# Reading a minibinder interface on the Obg domain

A tyrosine stands out from a β-strand on the Obg domain of the GTPase Obg from Thermosipho africanus, with a phenylalanine on one side and glycine-rich loops on the other. This is the target site for a 65-residue helical minibinder.

Target sequence: ADFIDRIVIYVKGGKGGDGSASFRHEKYVPKGGPDGGDGGNGGYVFLKANPNLSTLLSVSEKKKYIAENGENGKGKKMHGRNGKDVVIDVPVGTVVKDFETGEIIADLDKPGMVVCVARGGKGGRGNVHFKSSTMRAPKISERGFEGEERKLVLELKLL

Starting binder: GREEEKQKLENEAKDAYREALVAQGEKARANRDGSEETQKQRKENLAEIEGKYAETKAQIEEKFQ

Predicted starting complex, target first:
């Protein structure tokens, strides 16, 4: 049938990009100071109530929605680009529940409502952040963090 | 440099936008009242968030044209 009023989907925010552990190259200094930039944040996953939809059929075509990862940091304190978000359009009147607990996360009962269902992972810090009086040339940086991962039940309320 | 500054500002604008959307969604979840006044306020808040983000992006592009 072409009408679907209940579906289970999997959503995941993008992973944050890694921070860089790079160093400046300077003519008169054998080892330049740290210049590693931060990784970008991973993309978020949102649901948006779209009044032009009357069924969950379009959402059912994909069972997994994964936002873009953030880009890694670079030298010269260049930060990685944040990953792109995913916006999933659902019909007005869609109720969002956590699959495992059954708890209602959101009720998208008005056009244009937007809710986050998976946050992106934070980008890792570059080695500039670890410089101190005792560690002037740190060789380490943070890895990016994983995004949130959730399994959702989407139910369309019938009048 | 100039490229570094632009990327930093773009990340900051996107992060602010995302945090605003998350906060608005959390307020909507915490306030279970479906009154027309509450829904109108949510719609207006979302429009403001979108408009501010678009304006900030345009300002960044103009600055680094």
């Amino acid at each position: 049938a072409d009408f679907i009023d209940r579906i289970v989907i999997y959503v995941k925010g993008g992973k944050g990009g890694d921070g860089s552990a790079s160093f400046r190259h300077e003519k008169y200094v054998p080892k330049g100071g740290p210049d590693g930039g931060d990784g970008g944040n991973g993309g978020y996953v949102f649901l948006k109530a779209n009044p032009n939809l009357s069924t969950l059929l379009s959402v059912s075509e994909k069972k997994k929605y994964i936002a873009e990862n953030g880009e890694n940091g670079k030298g010269k304190k260049m930060h990685g680009r944040n990953g792109k978000d995913v916006v999933i359009d659902v019909p007005v009147g869609t109720v969002v529940k956590d699959f495992e607990t059954g708890e209602i996360i959101a009720d998208l009962d008005k056009p244009g409502m937007v809710v986050c269902v998976a946050r992106g992972g934070k980008g890792g810090r570059g080695n500039v952040h670890f410089k101190s009086s005792t560690m002037r040339a740190p060789k380490i940086s943070e890895r990016g963090f994983e995004g949130e991962e959730r399994k959702l039940v989407l139910e369309l309320k019938l009048l | 440099g100039r490229e570094e500054e632009k990327q930093k500002l773009e990340n900051e604008a996107k992060d602010a936008y995302r945090e605003a959307l998350v906060a608005q969604g959390e307020k909507a979840r915490a306030n279970r009242d479906g009154s027309e006044e509450t829904q109108k306020q949510r719609k207006e808040n979302l429009a403001e968030i979108e408009g501010k983000y678009a304006e900030t992006k345009a300002q960044i592009e103009e600055k680094f044209q």

All structures and outcomes here are computed, and none has been confirmed by experiment. Each mutant is compared with the parent sequence, meaning the best design so far, and edits are always in the binder.

## 1. E3S and L21R

On the first helix, E3 grazes target M78 and L21 rests against target F46. The pair is predicted to be strongly affinity-reducing and is not kept. No reliable pose emerges. A charged arginine may be a poor substitute for leucine on that aromatic surface, but the two edits cannot be separated.

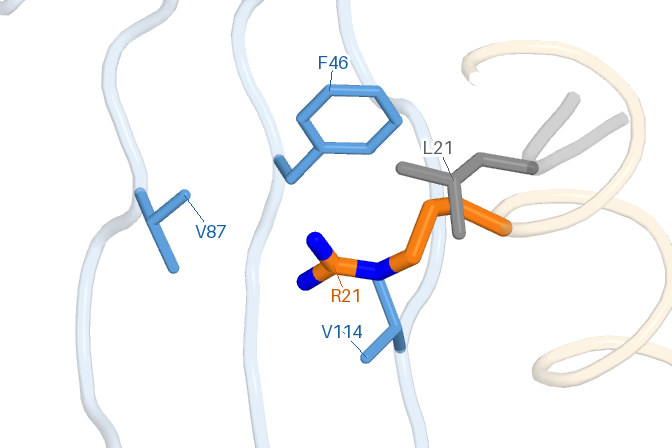
L21R beside target F46, V87 and V114, with the old side chain gray, the new one orange and target residues blue. Throughout, dashed lines are the polar contacts of just the one model drawn; the discussion ignores those that don't recur across predictions.

## 2. R18N and G25F

R18 hydrogen-bonds to the backbone of target G42 and G83, lies against Y44 and forms a salt bridge with D85, while binder G25 just reaches target V114. The predicted direction for binding is downward, so the parent stays.

N18 retains only the contact with target Y44, and F25 settles against target F46, V114, V115 and C116. The added packing probably fails to repay the loss of arginine's polar network.

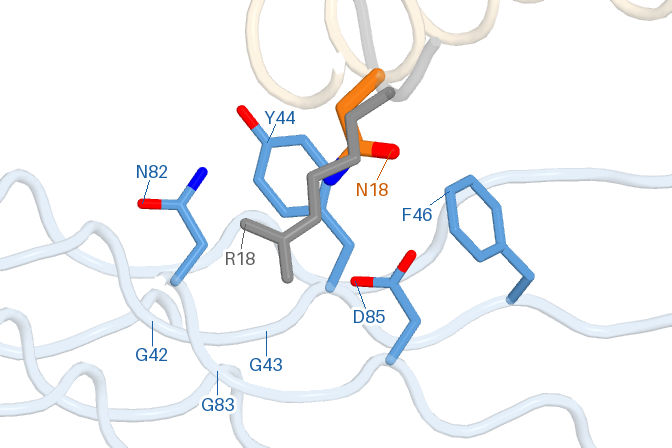
R18N with target G42, Y44, G83 and D85.

## 3. G34T

G34, in the loop between the helices, has no consistent target contact. Relative to the parent sequence, the mutant is modelled as a roughly equivalent binder and is not adopted. T34 only brushes target D109, likely too lightly to matter.

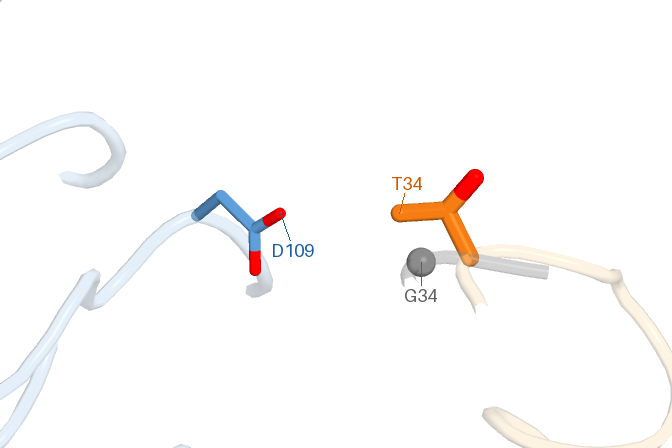
G34T near target D109.

## 4. N11T

N11, on the first helix, hydrogen-bonds to the backbone of target G80 and N82 and nestles against N82. Basically, N11T pushes predicted binding sharply downward, and it is dropped.

Threonine hardly reaches either residue, and binder Q7 and K8 lose their packing on the same target loop. A short, β-branched side chain apparently cannot stand in for the amide.

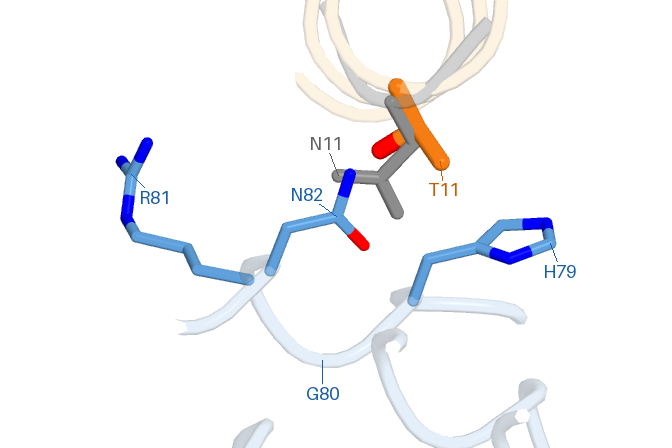
N11T against the target loop from H79 to N82.

## 5. N11R

Arginine now replaces the amide that bonds to target G80 and N82. With N11R applied, binding is expected to be reduced, so asparagine stays. R11 bonds instead to the backbone of target G39 and leans on H79. It seems too long for the original niche, and its new partners do not appear to compensate.

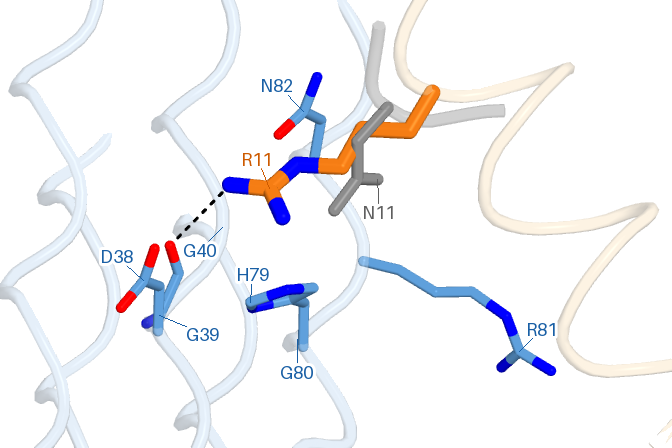
N11R with target G39, H79, G80 and N82.

## 6. Q7H and R18T

Q7 lies against target M78 and R81, and binder R18 engages target G42, Y44, G83 and D85. The prediction marks this mutant as strongly affinity-reducing, and it is discarded. There is no trustworthy pose to inspect. Threonine lacks arginine's reach and charge, though the histidine could also be responsible.

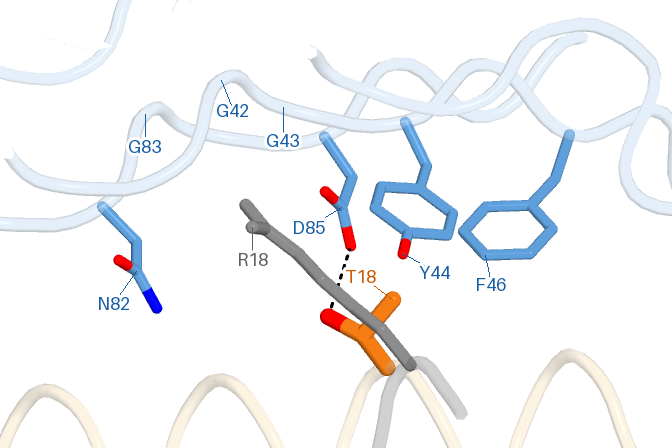
R18T with target G42, Y44, G83 and D85.

## 7. Q7F

Here Q7 changes alone, giving up the glutamine that rests on target M78 and R81. Computed binding heads steeply downward, and the parent is retained. Without a dependable pose, I can only suggest that a rigid ring fits this loop less well than a flexible, polar chain.

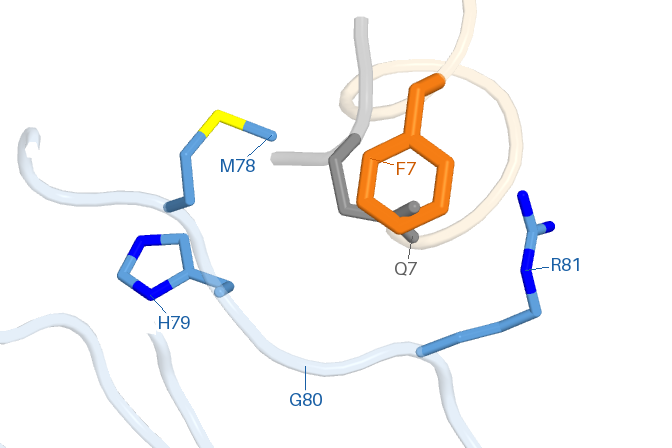
Q7F beside the target loop from M78 to R81.

## 8. N11E

This edit puts an acid where N11 bonds to the backbone of target G80 and N82. Relative to the parent sequence, it makes a far poorer predicted binder and is rejected. The pose is uncertain. Glutamate is longer than asparagine and its carboxylate cannot donate a hydrogen bond, a plausible mismatch near backbone carbonyls.

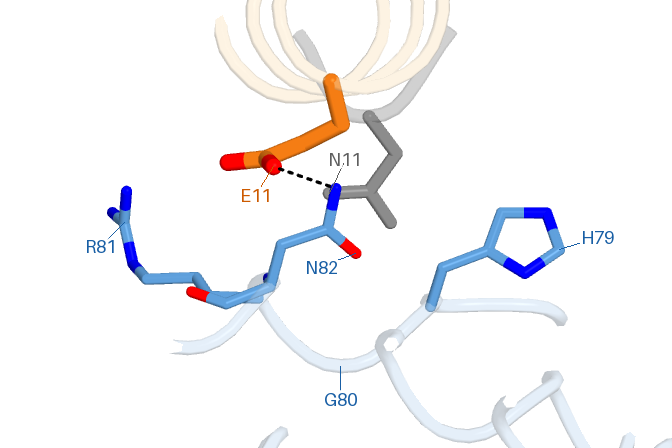
N11E with target H79, G80, R81 and N82.

## 9. K8A

K8 lies along target H79. Trimming it to alanine moves predicted binding essentially nowhere, and the parent keeps lysine. A8 makes only glancing contact with the histidine, which suggests that the lysine's packing contributes little.

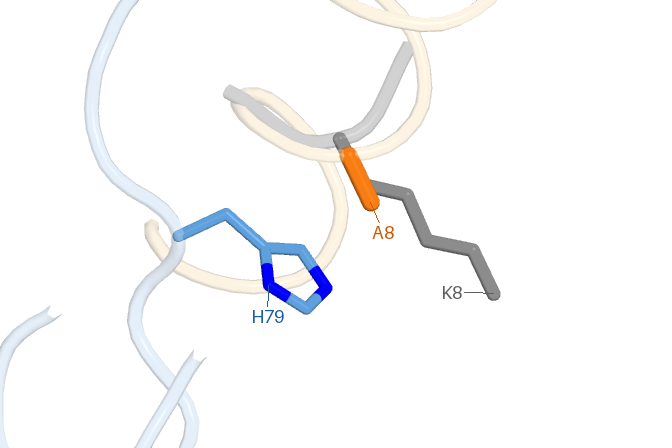
K8A next to target H79.

## 10. N11Y

Tyrosine takes the place of N11, the partner of target G80 and N82. With this edit, binding is expected to be greatly reduced, and it is set aside. No convincing pose results, but the ring is presumably too bulky for a spot suited to a small amide.

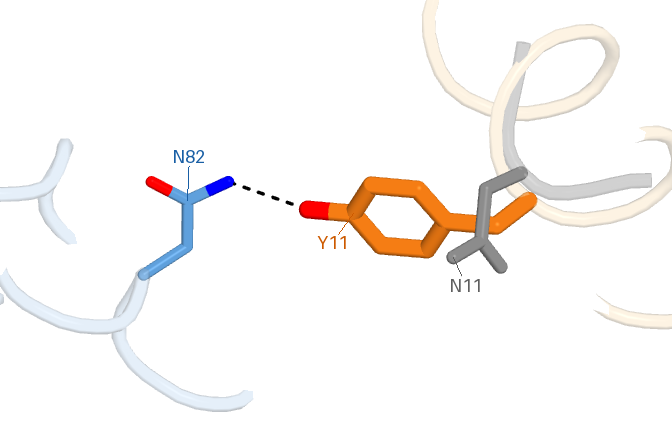
N11Y near target N82, with the old binder laid onto the new pose.

## 11. G1D

G1, at the binder's amino terminus, has no stable target contact. The edit is computed to be affinity-reducing and is not kept. D1 finds no steady partner either. Elsewhere, binder Q7 leaves target M78 while other contacts form, so the contacts offer no clear explanation.

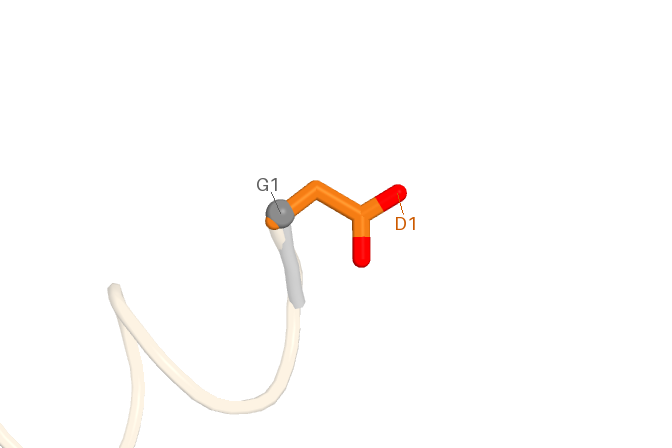
G1D, with no target residue close enough to draw.

## 12. L46N

L46, on the second helix, skims target G112 and V114. The direction of modelled binding is downward, so leucine remains. N46 lightly touches the same residues and target M113. Burying a polar amide here, or disturbing the binder's own helix packing, may be the cost.

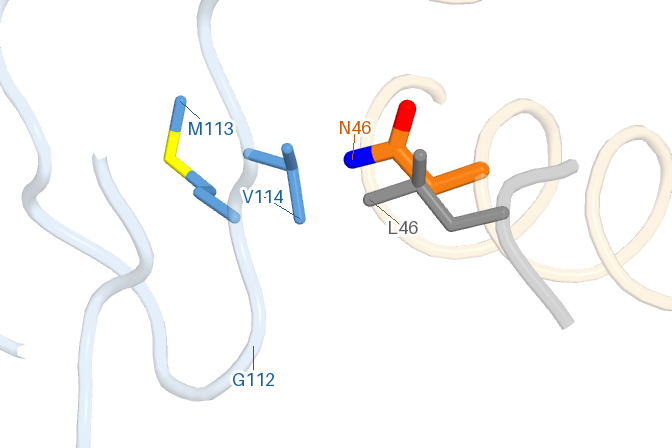
L46N with target G112, M113 and V114.

## 13. E10D

E10 sits on the first helix without a lasting target contact. Relative to the parent sequence, E10D gives a slightly better predicted binder and becomes the new parent. D10 has no steady contact either. Binder R29 gains packing on target A106, but that distant change does not readily explain the small gain.

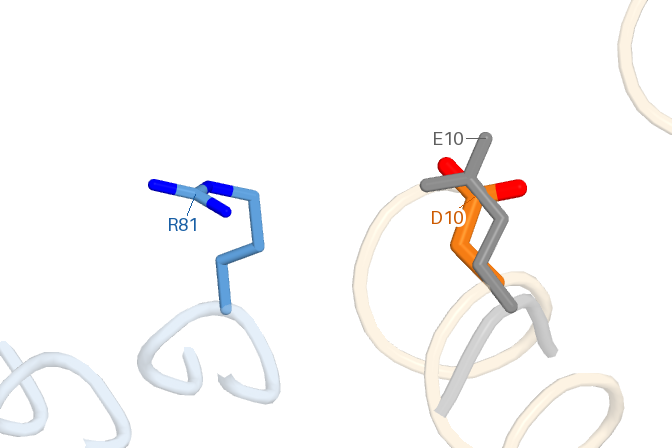
E10D near target R81.

## 14. E4A and A28D

At opposite ends of the first helix, E4 rests on target K77 and M78, and A28 grazes target M113. Together the edits push predicted binding sharply upward, and both join E10D in the parent.

A4 keeps the contact with target M78, and D28 now packs against target M113. Binder R29 shifts to form a salt bridge with target E103, bond to the I104 backbone and lie against I105. Closer seating at this end may help, as may alanine's preference for helices, but neither edit can be credited alone.

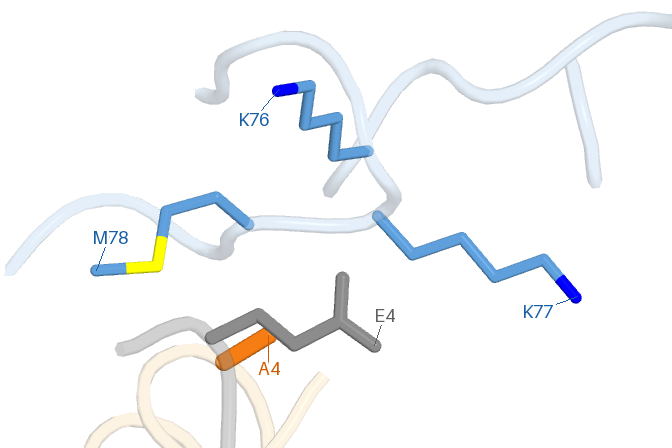
E4A with target K76, K77 and M78.

## 15. D15S

D15, midway along the first helix, hydrogen-bonds to target N41 and N82. With D15S applied, modelled binding is much reduced, so aspartate stays. S15 holds only target N82, and binder Q7 loses its packing on target M78 and R81. The carboxylate probably bridges the two target loops in a way a short hydroxyl cannot.

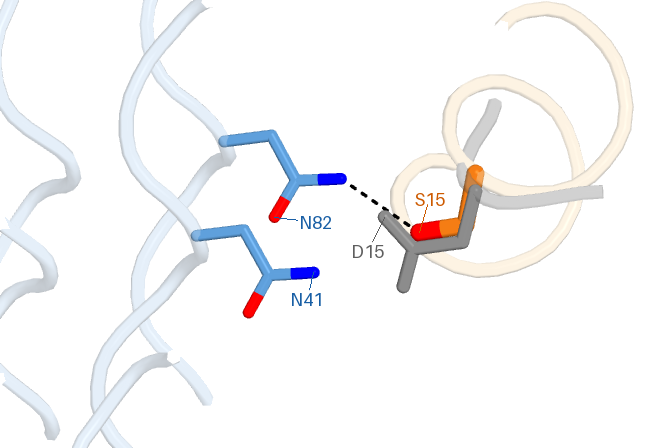
D15S with target N41 and N82.

## 16. R18Y and R32I

R18 ties together target G42, Y44, G83 and D85, while R32, in the binder's loop, forms a salt bridge with target D107. The pair is predicted to be heavily affinity-reducing and is dropped. No credible pose is found. Removing the positive partners of both aspartates is a likely cause, with each edit's share unknown.

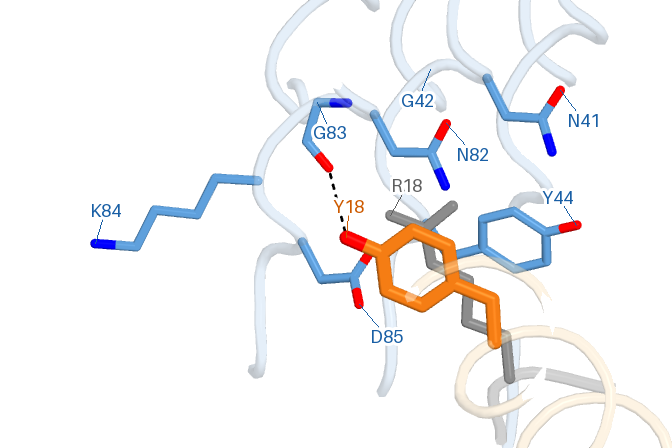
R18Y with target G42, Y44, G83 and D85.

## 17. A4F and R29N

A4 touches target M78, and binder R29 engages target E103, I104 and I105. Predicted binding shows no real move in either direction, and the parent is unchanged.

F4 lies against target K77 and H79. N29 gives up the salt bridge but bonds to the backbone of target I105 and D107 and contacts A106 and M113. Both positions may be tolerant, or a gain at one may mask a loss at the other.

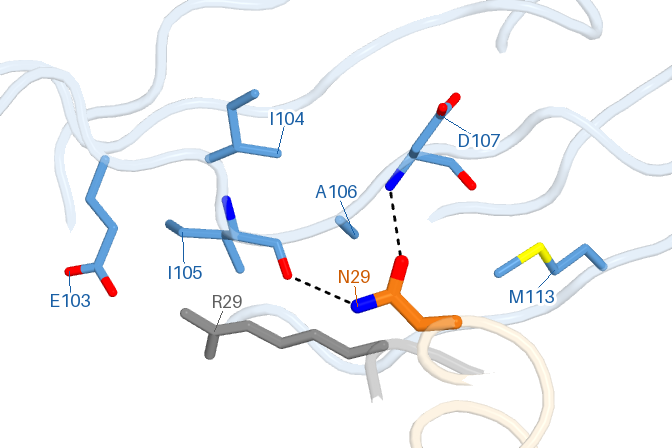
R29N with target E103 through D107 and M113.

## 18. R42V

R42, on the second helix, leans on target M113. Relative to the parent sequence, R42V makes a better predicted binder and is carried forward.

V42 packs against target K110, and the backbone of binder D28 gains a hydrogen bond to that lysine. Binder R29 trades its bonds with target E103 and I104 for one to the I105 backbone. Removing a long, positive side chain plausibly lets the lysine settle against the binder.

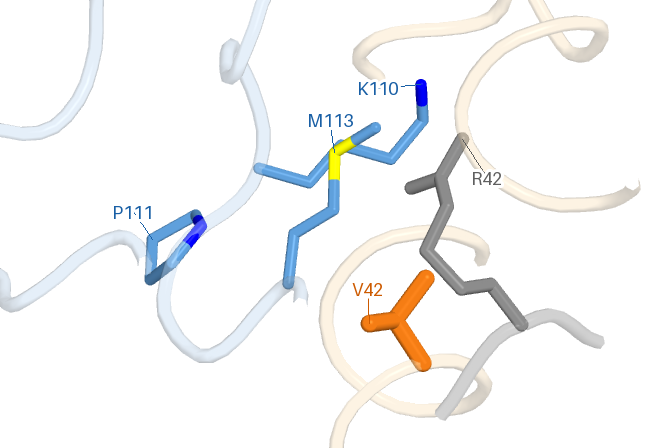
R42V with target K110, P111 and M113.

## What this target wants from a binder

The best design carries E4A, E10D, A28D and R42V. It is predicted to bind far better than the start, with a confidently modelled interface.

Final binder: GREAEKQKLDNEAKDAYREALVAQGEKDRANRDGSEETQKQVKENLAEIEGKYAETKAQIEEKFQ

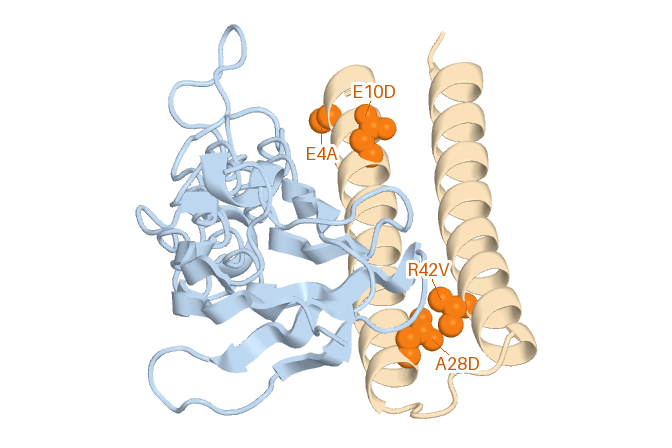
The final complex, with the target pale blue, the binder pale orange and side chains that differ from the start as orange spheres.

The predictions favor a first helix whose polar side chains closely match the target's loops: asparagine at 11 for the backbone of target G80 and N82, and aspartate at 15 to span target N41 and N82. Glutamine is preferred to phenylalanine at 7. Arginine at 18 appears to suit target D85 and the nearby backbone, although it is only ever replaced alongside another edit. Binder L21 and V22 supply nonpolar cover for target F46, Y44 and C116.

Around that core, the predictions favor alanine at 4 together with aspartate at 28, valine at 42 beside target K110, leucine over asparagine at 46 and, slightly, aspartate at 10. Binder positions 8 and 34 tolerate the edits tried. The models argue against branched, bulky or charged replacements at 11, serine at 15, aspartate at 1 and giving up the arginine at 18, even when new hydrophobic packing comes with the trade.